Q: The target is Regulation of nuclear pre-mRNA domain containing 1B, with the sequence: MSSFSESALEKKLSELSNSQQSVQTLSLWLIHHRKHAGPIVSVWHRELRKAKSNRKLTFLYLANDVIQNSKRKGPEFTREFESVLVDAFSHVARKAKFRIDDTKKRKRLLISFYMIKNWVFPVSS

The starting minibinder is: MTDEEFVEKLFNDKKFRRLFLNGFNPEFGKAYKEYLKEKGPKTDEEEREAFVEFMEIMGEKRAKKLQ

Folding the sequences together gives this model.
């Protein structure tokens, strides 16, 4: 298992592909280095913002895999990701070009989304 | 504005939608998978309709808890 550095993480993120194997491989490396969760999430968020639009969703998949698989090891990644996930998802969504044609359906979704968005992403205490 | 872009992506991008609903709150993920299994959508349009209905169900549950 290689040692952690922010430059090593930047390189690994640049090589990340949308395959399940690529995501899982990097996720395991990140979880091994969970003592560095703060810097890891900071670099991840910065690199997500810089990444091309077609790669941004893969960054979100990586975050999900890390969070899900790190829970039994400790709370470090859940805590660090909690503060940035709404912003990250909103950032990825801002590039959307598609529209909901049905105005009634759009309003139904907006009301429902308003009610649940912070429930899906628990607010830290 | 940002919420409008968010829901547009959720409605139109199946992968983004599934990640949002399944990924970060396990109870949401389990509920959504069970709802889709129950509804059995056969087309993307039917799945989008099921998604809208699911969002309303969960929104109503949240509203009741806040009361």
């Amino acid at each position: 298992m290689s040692s952690f550095s922010e430059s090593a993480l930047e390189k690994k993120l640049s090589e990340l592909s949308n395959s399940q194997q690529s995501v899982q491989t990097l996720s395991l490396w990140l979880i091994h280095h969970r003592k560095h969760a703060g810097p890891i999430v900071s670099v991840w968020h910065r690199e997500l913002r810089k990444a091309k639009s077609n790669r941004k969703l893969t960054f979100l998949y990586l975050a999900n895999d890390v969070i899900q698989n790190s829970k039994r090891k400790g709370p470090e990644f859940t805590r660090e990701f909690e503060s940035v996930l709404v912003d990250a998802f909103s950032h990825v969504a801002r590039k959307a070009k598609f529209r909901i044609d049905d105005t009634k359906k759009r309003k139904r979704l907006l009301i429902s989304f308003y009610m649940i968005k912070n429930w899906v992403f628990p607010v830290s205490s | 504005m940002t919420d409008e872009e968010f829901v547009e992506k959720l409605f139109n991008d199946k992968k983004f939608r599934r990640l949002f609903l399944n990924g970060f709150n396990p109870e949401f993920g389990k509920a959504y998978k069970e709802y889709l299994k129950e509804k059995g959508p056969k087309t993307d349009e039917e799945e989008r309709e099921a998604f809208v209905e699911f969002m309303e169900i969960m929104g109503e549950k949240r509203a009741k808890k806040l009361q």

A: All structures and changes in binding here come from prediction, not from measurement.

Q: The first candidate makes the binder substitutions N12Y+F24L+P26Q. What happens?

A: The binder's Asn12 touches target Phe98, Pro26 has no steady partner, and Phe24, in a loop, rests against target Asn64, Ile67, Leu85, Phe89 and Phe121. Computed binding goes down sharply, and no reliable bound structure emerges. Leucine may be too small for that largely hydrophobic patch, though any of the three substitutions could contribute.

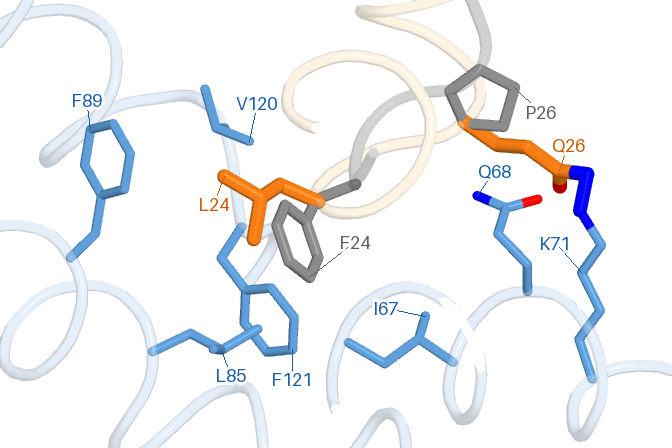
F24L and P26Q near target Ile67, Gln68, Phe89 and Phe121, with old side chains gray, new ones orange and target residues blue. The close-ups each come from a single predicted structure, whose polar contacts are dashed; a bond that most other predictions lack is treated as absent in the text.

Q: What about F16V+F20W+F24Y?

A: Along with Phe24, this changes two rings on binder helix 2: Phe16 meets target Leu57, Leu60, Phe89, Val92 and Ala93, while Phe20 meets target Phe89, Phe113, Val120 and Phe121. The set is predicted to be strongly deleterious, leaving the binder's placement uncertain. All three rings gather around target Phe89, so resizing them together probably spoils a close fit.

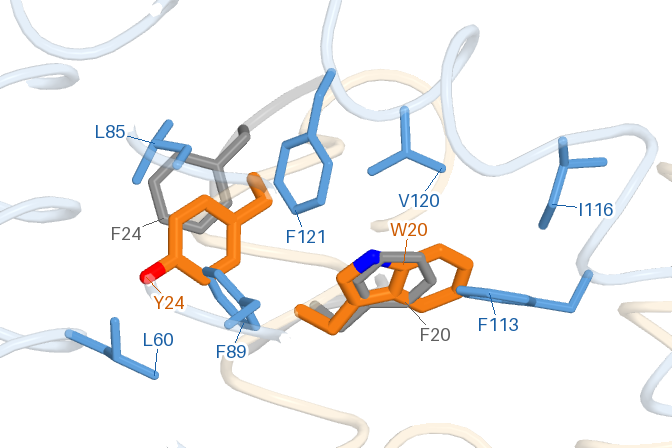
F24Y and F20W overlaid on the earlier pose, near target Leu85, Phe89, Phe113 and Phe121.

Q: How does E5Q fare?

A: Glu5, on binder helix 1, lies against target Arg94. Computed binding goes up, and this candidate becomes the current lead. Gln5 keeps the contact and adds a hydrogen bond to the backbone of Arg94. That may explain the gain, since an amide can donate a hydrogen bond and a charged carboxylate cannot.

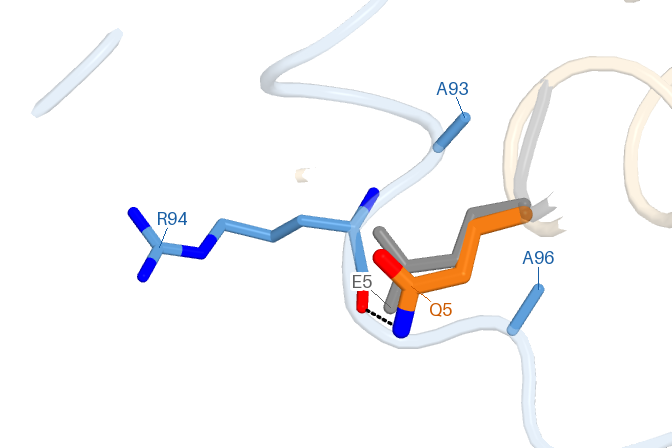
E5Q beside target Ala93, Arg94 and Ala96.

Q: And F24E on that lead?

A: The binder's Phe24 is nestled among target residues including Ile67, Leu85, Phe89, Phe121 and Pro122. Computed binding goes down steeply, with no dependable model of the complex. Here the substitution stands alone, and the likely cost is trading a large hydrophobic ring for a charge that is unfavorable to bury.

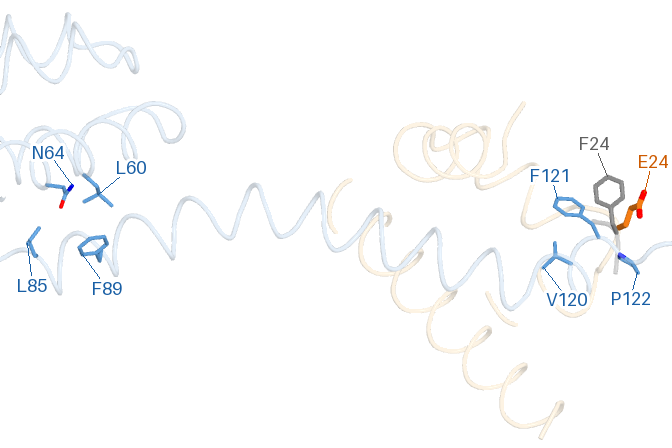
F24E among target Asn64, Leu85, Phe89 and Phe121.

Q: What does N25R+R62I do?

A: The binder's loop residue Asn25 hydrogen-bonds to the target backbone at Trp119 and Val120, and its Arg62, on helix 4, leans on target Met115 and Trp119. The pair is predicted to be highly deleterious, and the binder cannot be placed reliably. Arginine may fail to reproduce asparagine's short-range backbone bond, but the two effects are not separated.

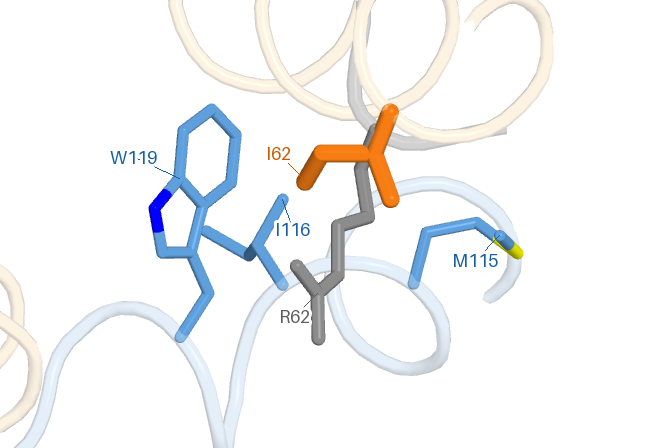
R62I overlaid on the earlier pose, beside target Met115, Ile116 and Trp119.

Q: What comes of D3L+L19G+F28L?

A: In the binder, Asp3 forms a salt bridge with target Lys117, Leu19 contacts target Leu60, Tyr61, Asn64 and Phe89, and Phe28 contacts target Ile116, Trp119 and Val120. Computed binding goes far down, without a trustworthy pose. Losing a charge pair and hydrophobic bulk together is a plausible cause, and glycine may also loosen helix 2.

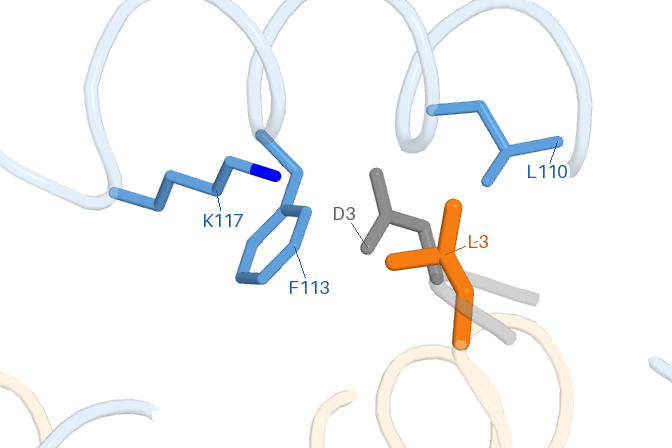
D3L overlaid on the earlier pose, near target Leu110, Phe113 and Lys117.

Q: How about E8D+P26Y+F51S?

A: The binder's Glu8, on helix 1, pairs with target Arg99 and touches Ile100. Its Pro26 grazes target Gln68 and Lys71, and its Phe51 touches target Leu109. The combination is predicted to be beneficial, so all three join the current lead.

Asp8 stays against target Arg99, hydrogen-bonds to the Ile100 backbone and makes its salt bridge with Arg106 instead. Tyr26 and Ser51 have no steady target contacts, and helix 4 loses some other packing. The shorter acid may suit this site better, though it is not tested alone.

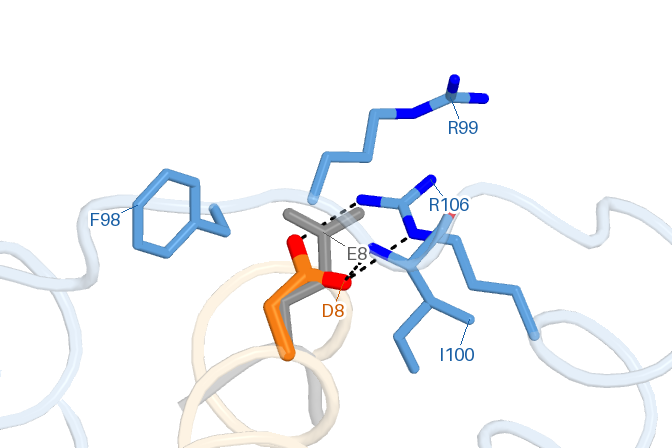
E8D with target Phe98, Arg99, Ile100 and Arg106.

Q: What is the effect of Q5E+F28L+R62Q?

A: The binder's Gln5 touches target Arg94, while its Phe28, on helix 3, and Arg62 both meet target Trp119. Computed binding goes down heavily, and the bound arrangement is unresolved. This undoes the earlier favorable substitution and probably thins the packing around Trp119 as well.

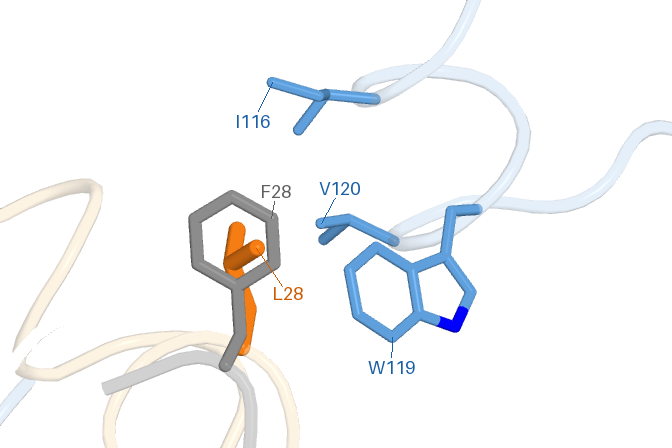
F28L facing target Ile116, Trp119 and Val120.

Q: And F20M+V52F?

A: The binder's Phe20 sits among target Phe89, Phe113, Val120 and Phe121, and its Val52, on helix 4, touches target Leu109. The prediction is strongly deleterious, with no convincing complex. Methionine may fit the aromatic cluster less well than a flat ring, or phenylalanine may crowd position 52.

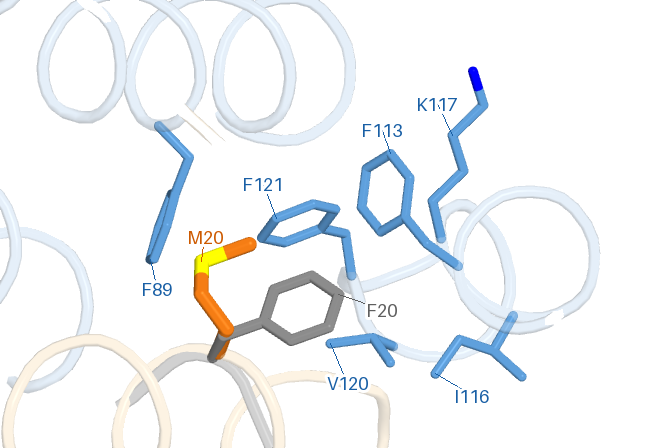
F20M overlaid on the earlier pose, among target Phe89, Phe113, Val120 and Phe121.

Q: What happens with E56D+G59W?

A: On binder helix 4, Glu56 makes a salt bridge with target Arg108, and Gly59 only brushes target Ser112, Met115 and Ile116. Computed binding goes down by a wide margin. Yet Asp56 keeps the bridge and hydrogen-bonds to target Ser112, while Trp59 reaches target Ile111 and Met115. The binder's Arg62 loses Met115, perhaps through crowding, but the contacts do not really explain so large a drop.

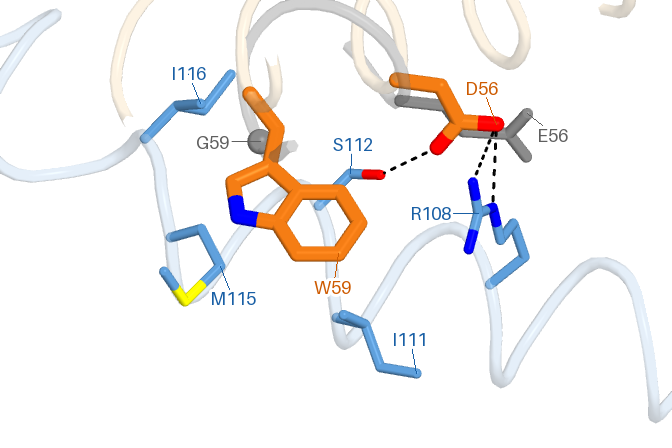
E56D and G59W alongside target Arg108, Ile111, Ser112 and Met115.

Q: Where does F6V+F28Y land?

A: Phe6, on binder helix 1, lies against target Phe89, Ser90 and Phe113, and Phe28 covers target Ile116, Trp119 and Val120. The pair is predicted to be very deleterious, and its pose is unreliable. Valine could leave a gap, and tyrosine could push a hydroxyl into nonpolar surroundings.

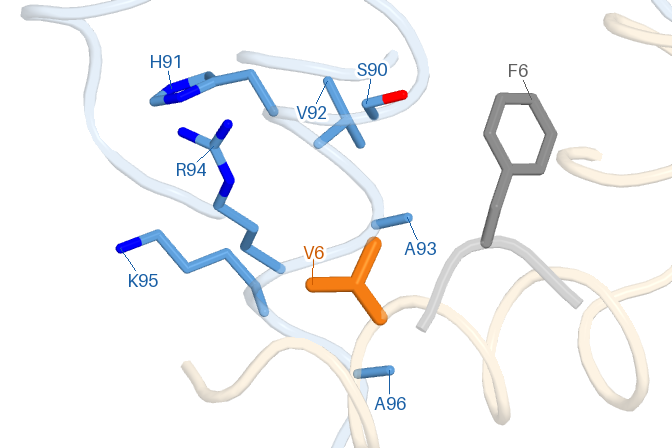
F6V overlaid on the earlier pose, near target Ser90, Ala93 and Arg94.

Q: What about F6W+R62M?

A: The binder's Phe6 has those same neighbors, and its Arg62 rests on target Met115 and Trp119. Computed binding goes down greatly, with no clear placement. Both smaller and larger replacements for Phe6 appear in poor candidates, which suggests a size preference, although each comes with another substitution.

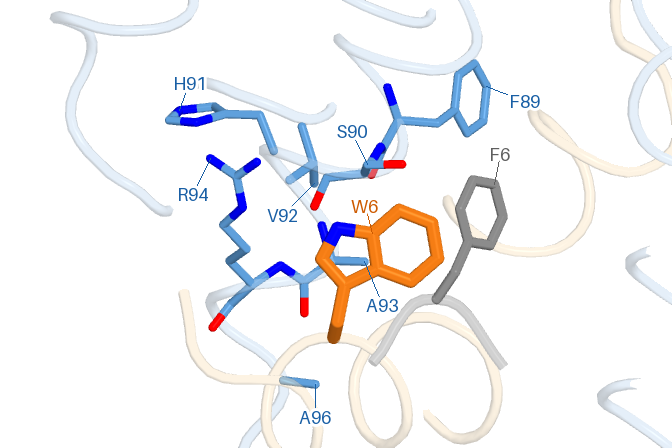
F6W overlaid on the earlier pose, near target Phe89, Ser90 and Ala93.

Q: How does N12W+R62K turn out?

A: The binder's Asn12, on helix 1, hydrogen-bonds to the backbone of target Phe98, and its Arg62 still meets target Met115 and Trp119. Computed binding goes up, and both substitutions enter the current lead. Trp12 lies against target Phe98 and hydrogen-bonds to the Arg99 backbone, while Lys62 retains arginine's partners. Tryptophan's broad ring against this target loop is a plausible source of the gain, but lysine may contribute too.

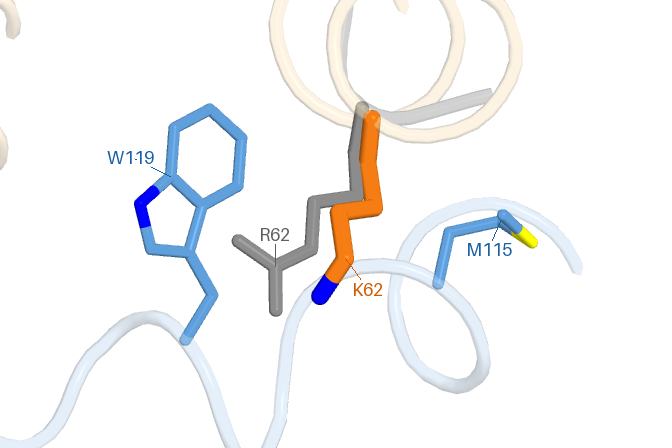
R62K beside target Met115 and Trp119.

Q: What follows from E4D+F28M+K61S?

A: In the binder, Glu4 touches target Arg106 and Leu110, Phe28 occupies the patch around target Trp119, and Lys61 skims that tryptophan. The set is predicted to be severely deleterious, and no credible pose results. Every candidate replacing Phe28 so far fares badly, hinting that its ring matters, though none changes it alone.

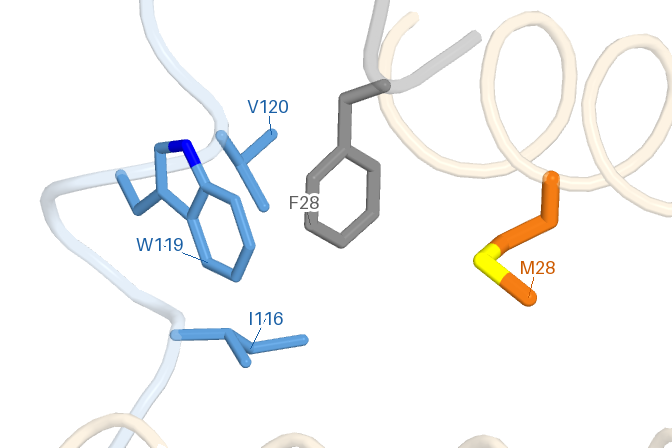
F28M overlaid on the earlier pose, facing target Ile116, Trp119 and Val120.

Q: And D8N+K15M+K62S?

A: The binder's Asp8 pairs with target Arg106, its Lys15 touches target Leu57 and bonds through its backbone to Tyr61, and its Lys62 meets target Met115 and Trp119. Computed binding goes down. Met15 now lies against target Tyr61 and Ser62 bonds to the target's Met115 backbone, but Asn8 loses the salt bridge, and the one from binder Asp3 to target Lys117 also disappears. Those losses may outweigh the new contacts.

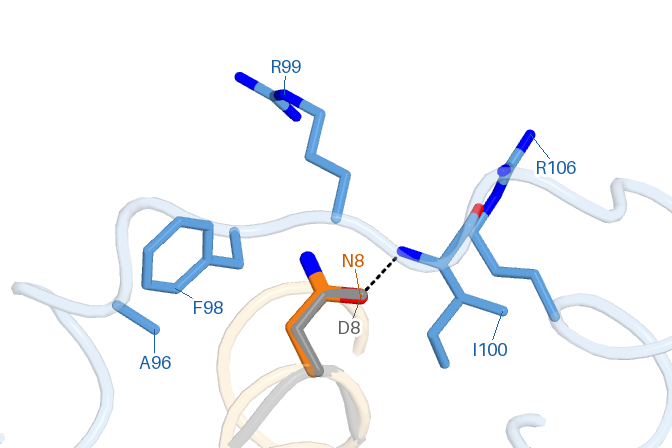
D8N with target Arg99, Ile100 and Arg106.

Q: Does M1W change anything?

A: Met1, at the binder's N-terminus, has no lasting contact with the target. The substitution is predicted to be deleterious. Trp1 finds no steady partner either, and binder Lys62 gains a hydrogen bond to the backbone of target Met115, so the contacts leave the decline unexplained.

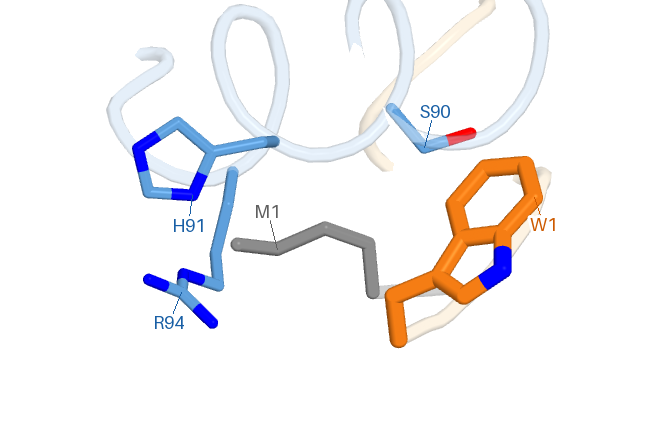
M1W with target Ser90, His91 and Arg94.

Q: What does F16R+F24Y+G59V give?

A: The binder's Phe16 and Phe24 flank target Phe89, while its Gly59 lightly touches target Ser112, Met115 and Ile116. Computed binding goes down sharply, and the complex is too uncertain to read contacts from. A charge among target Leu57, Leu60 and Val92 is probably costly, and the added hydroxyl at 24 or bulk at 59 may compound it.

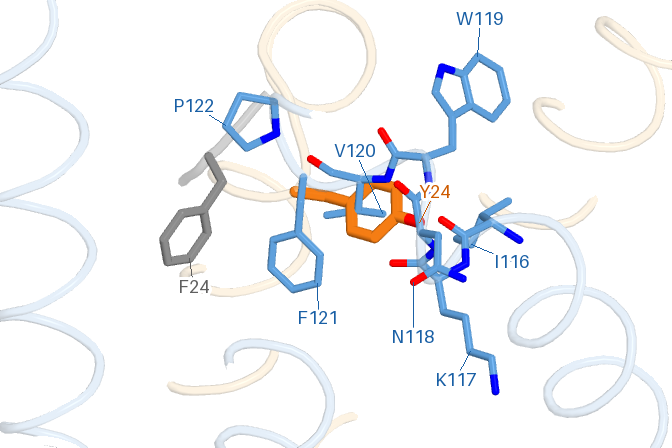
F24Y overlaid on the earlier pose, near target Val120, Phe121 and Pro122.

Q: Which design is best overall?

A: The current lead, carrying E5Q+E8D+N12W+P26Y+F51S+R62K. Its computed binding is far above that of the start, and its interface is confidently predicted. Its sequence is: MTDEQFVDKLFWDKKFRRLFLNGFNYEFGKAYKEYLKEKGPKTDEEEREASVEFMEIMGEKKAKKLQ

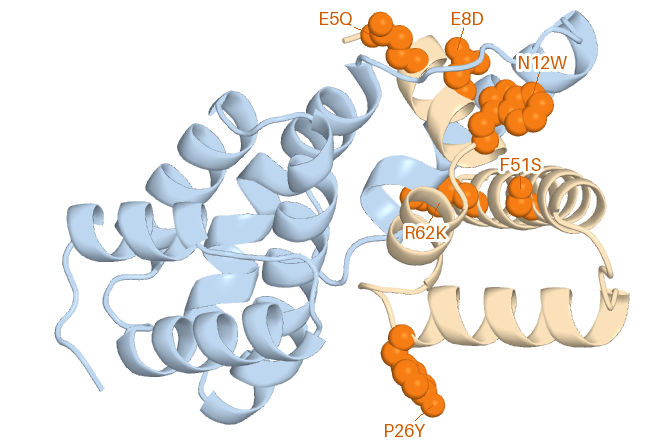
The whole final complex, with the target pale blue, the binder pale orange and side chains that differ from the start as orange spheres.

Q: What does this target want from a binder?

A: The predictions favor a hydrophobic center, with binder Phe6, Phe16, Leu19, Phe20 and Phe24 surrounding target Phe89, and binder Phe28 covering target Ile116, Trp119 and Val120. The case for Phe24 is the most direct, as the others change only in combinations. Beside them, binder Asn25 hydrogen-bonds to the target backbone.

Around that center, they favor acids at binder positions 3, 8 and 56, facing target Lys117, Arg106 and Arg108, but neutral glutamine at 5. Tryptophan at 12, against target Phe98, and lysine at 62, against target Met115 and Trp119, are favored as a pair.

They argue against putting charge into the center, resizing its rings or giving up the salt bridges, and more tentatively against bulk at 59. Extra contacts at the edge do not by themselves raise predicted binding.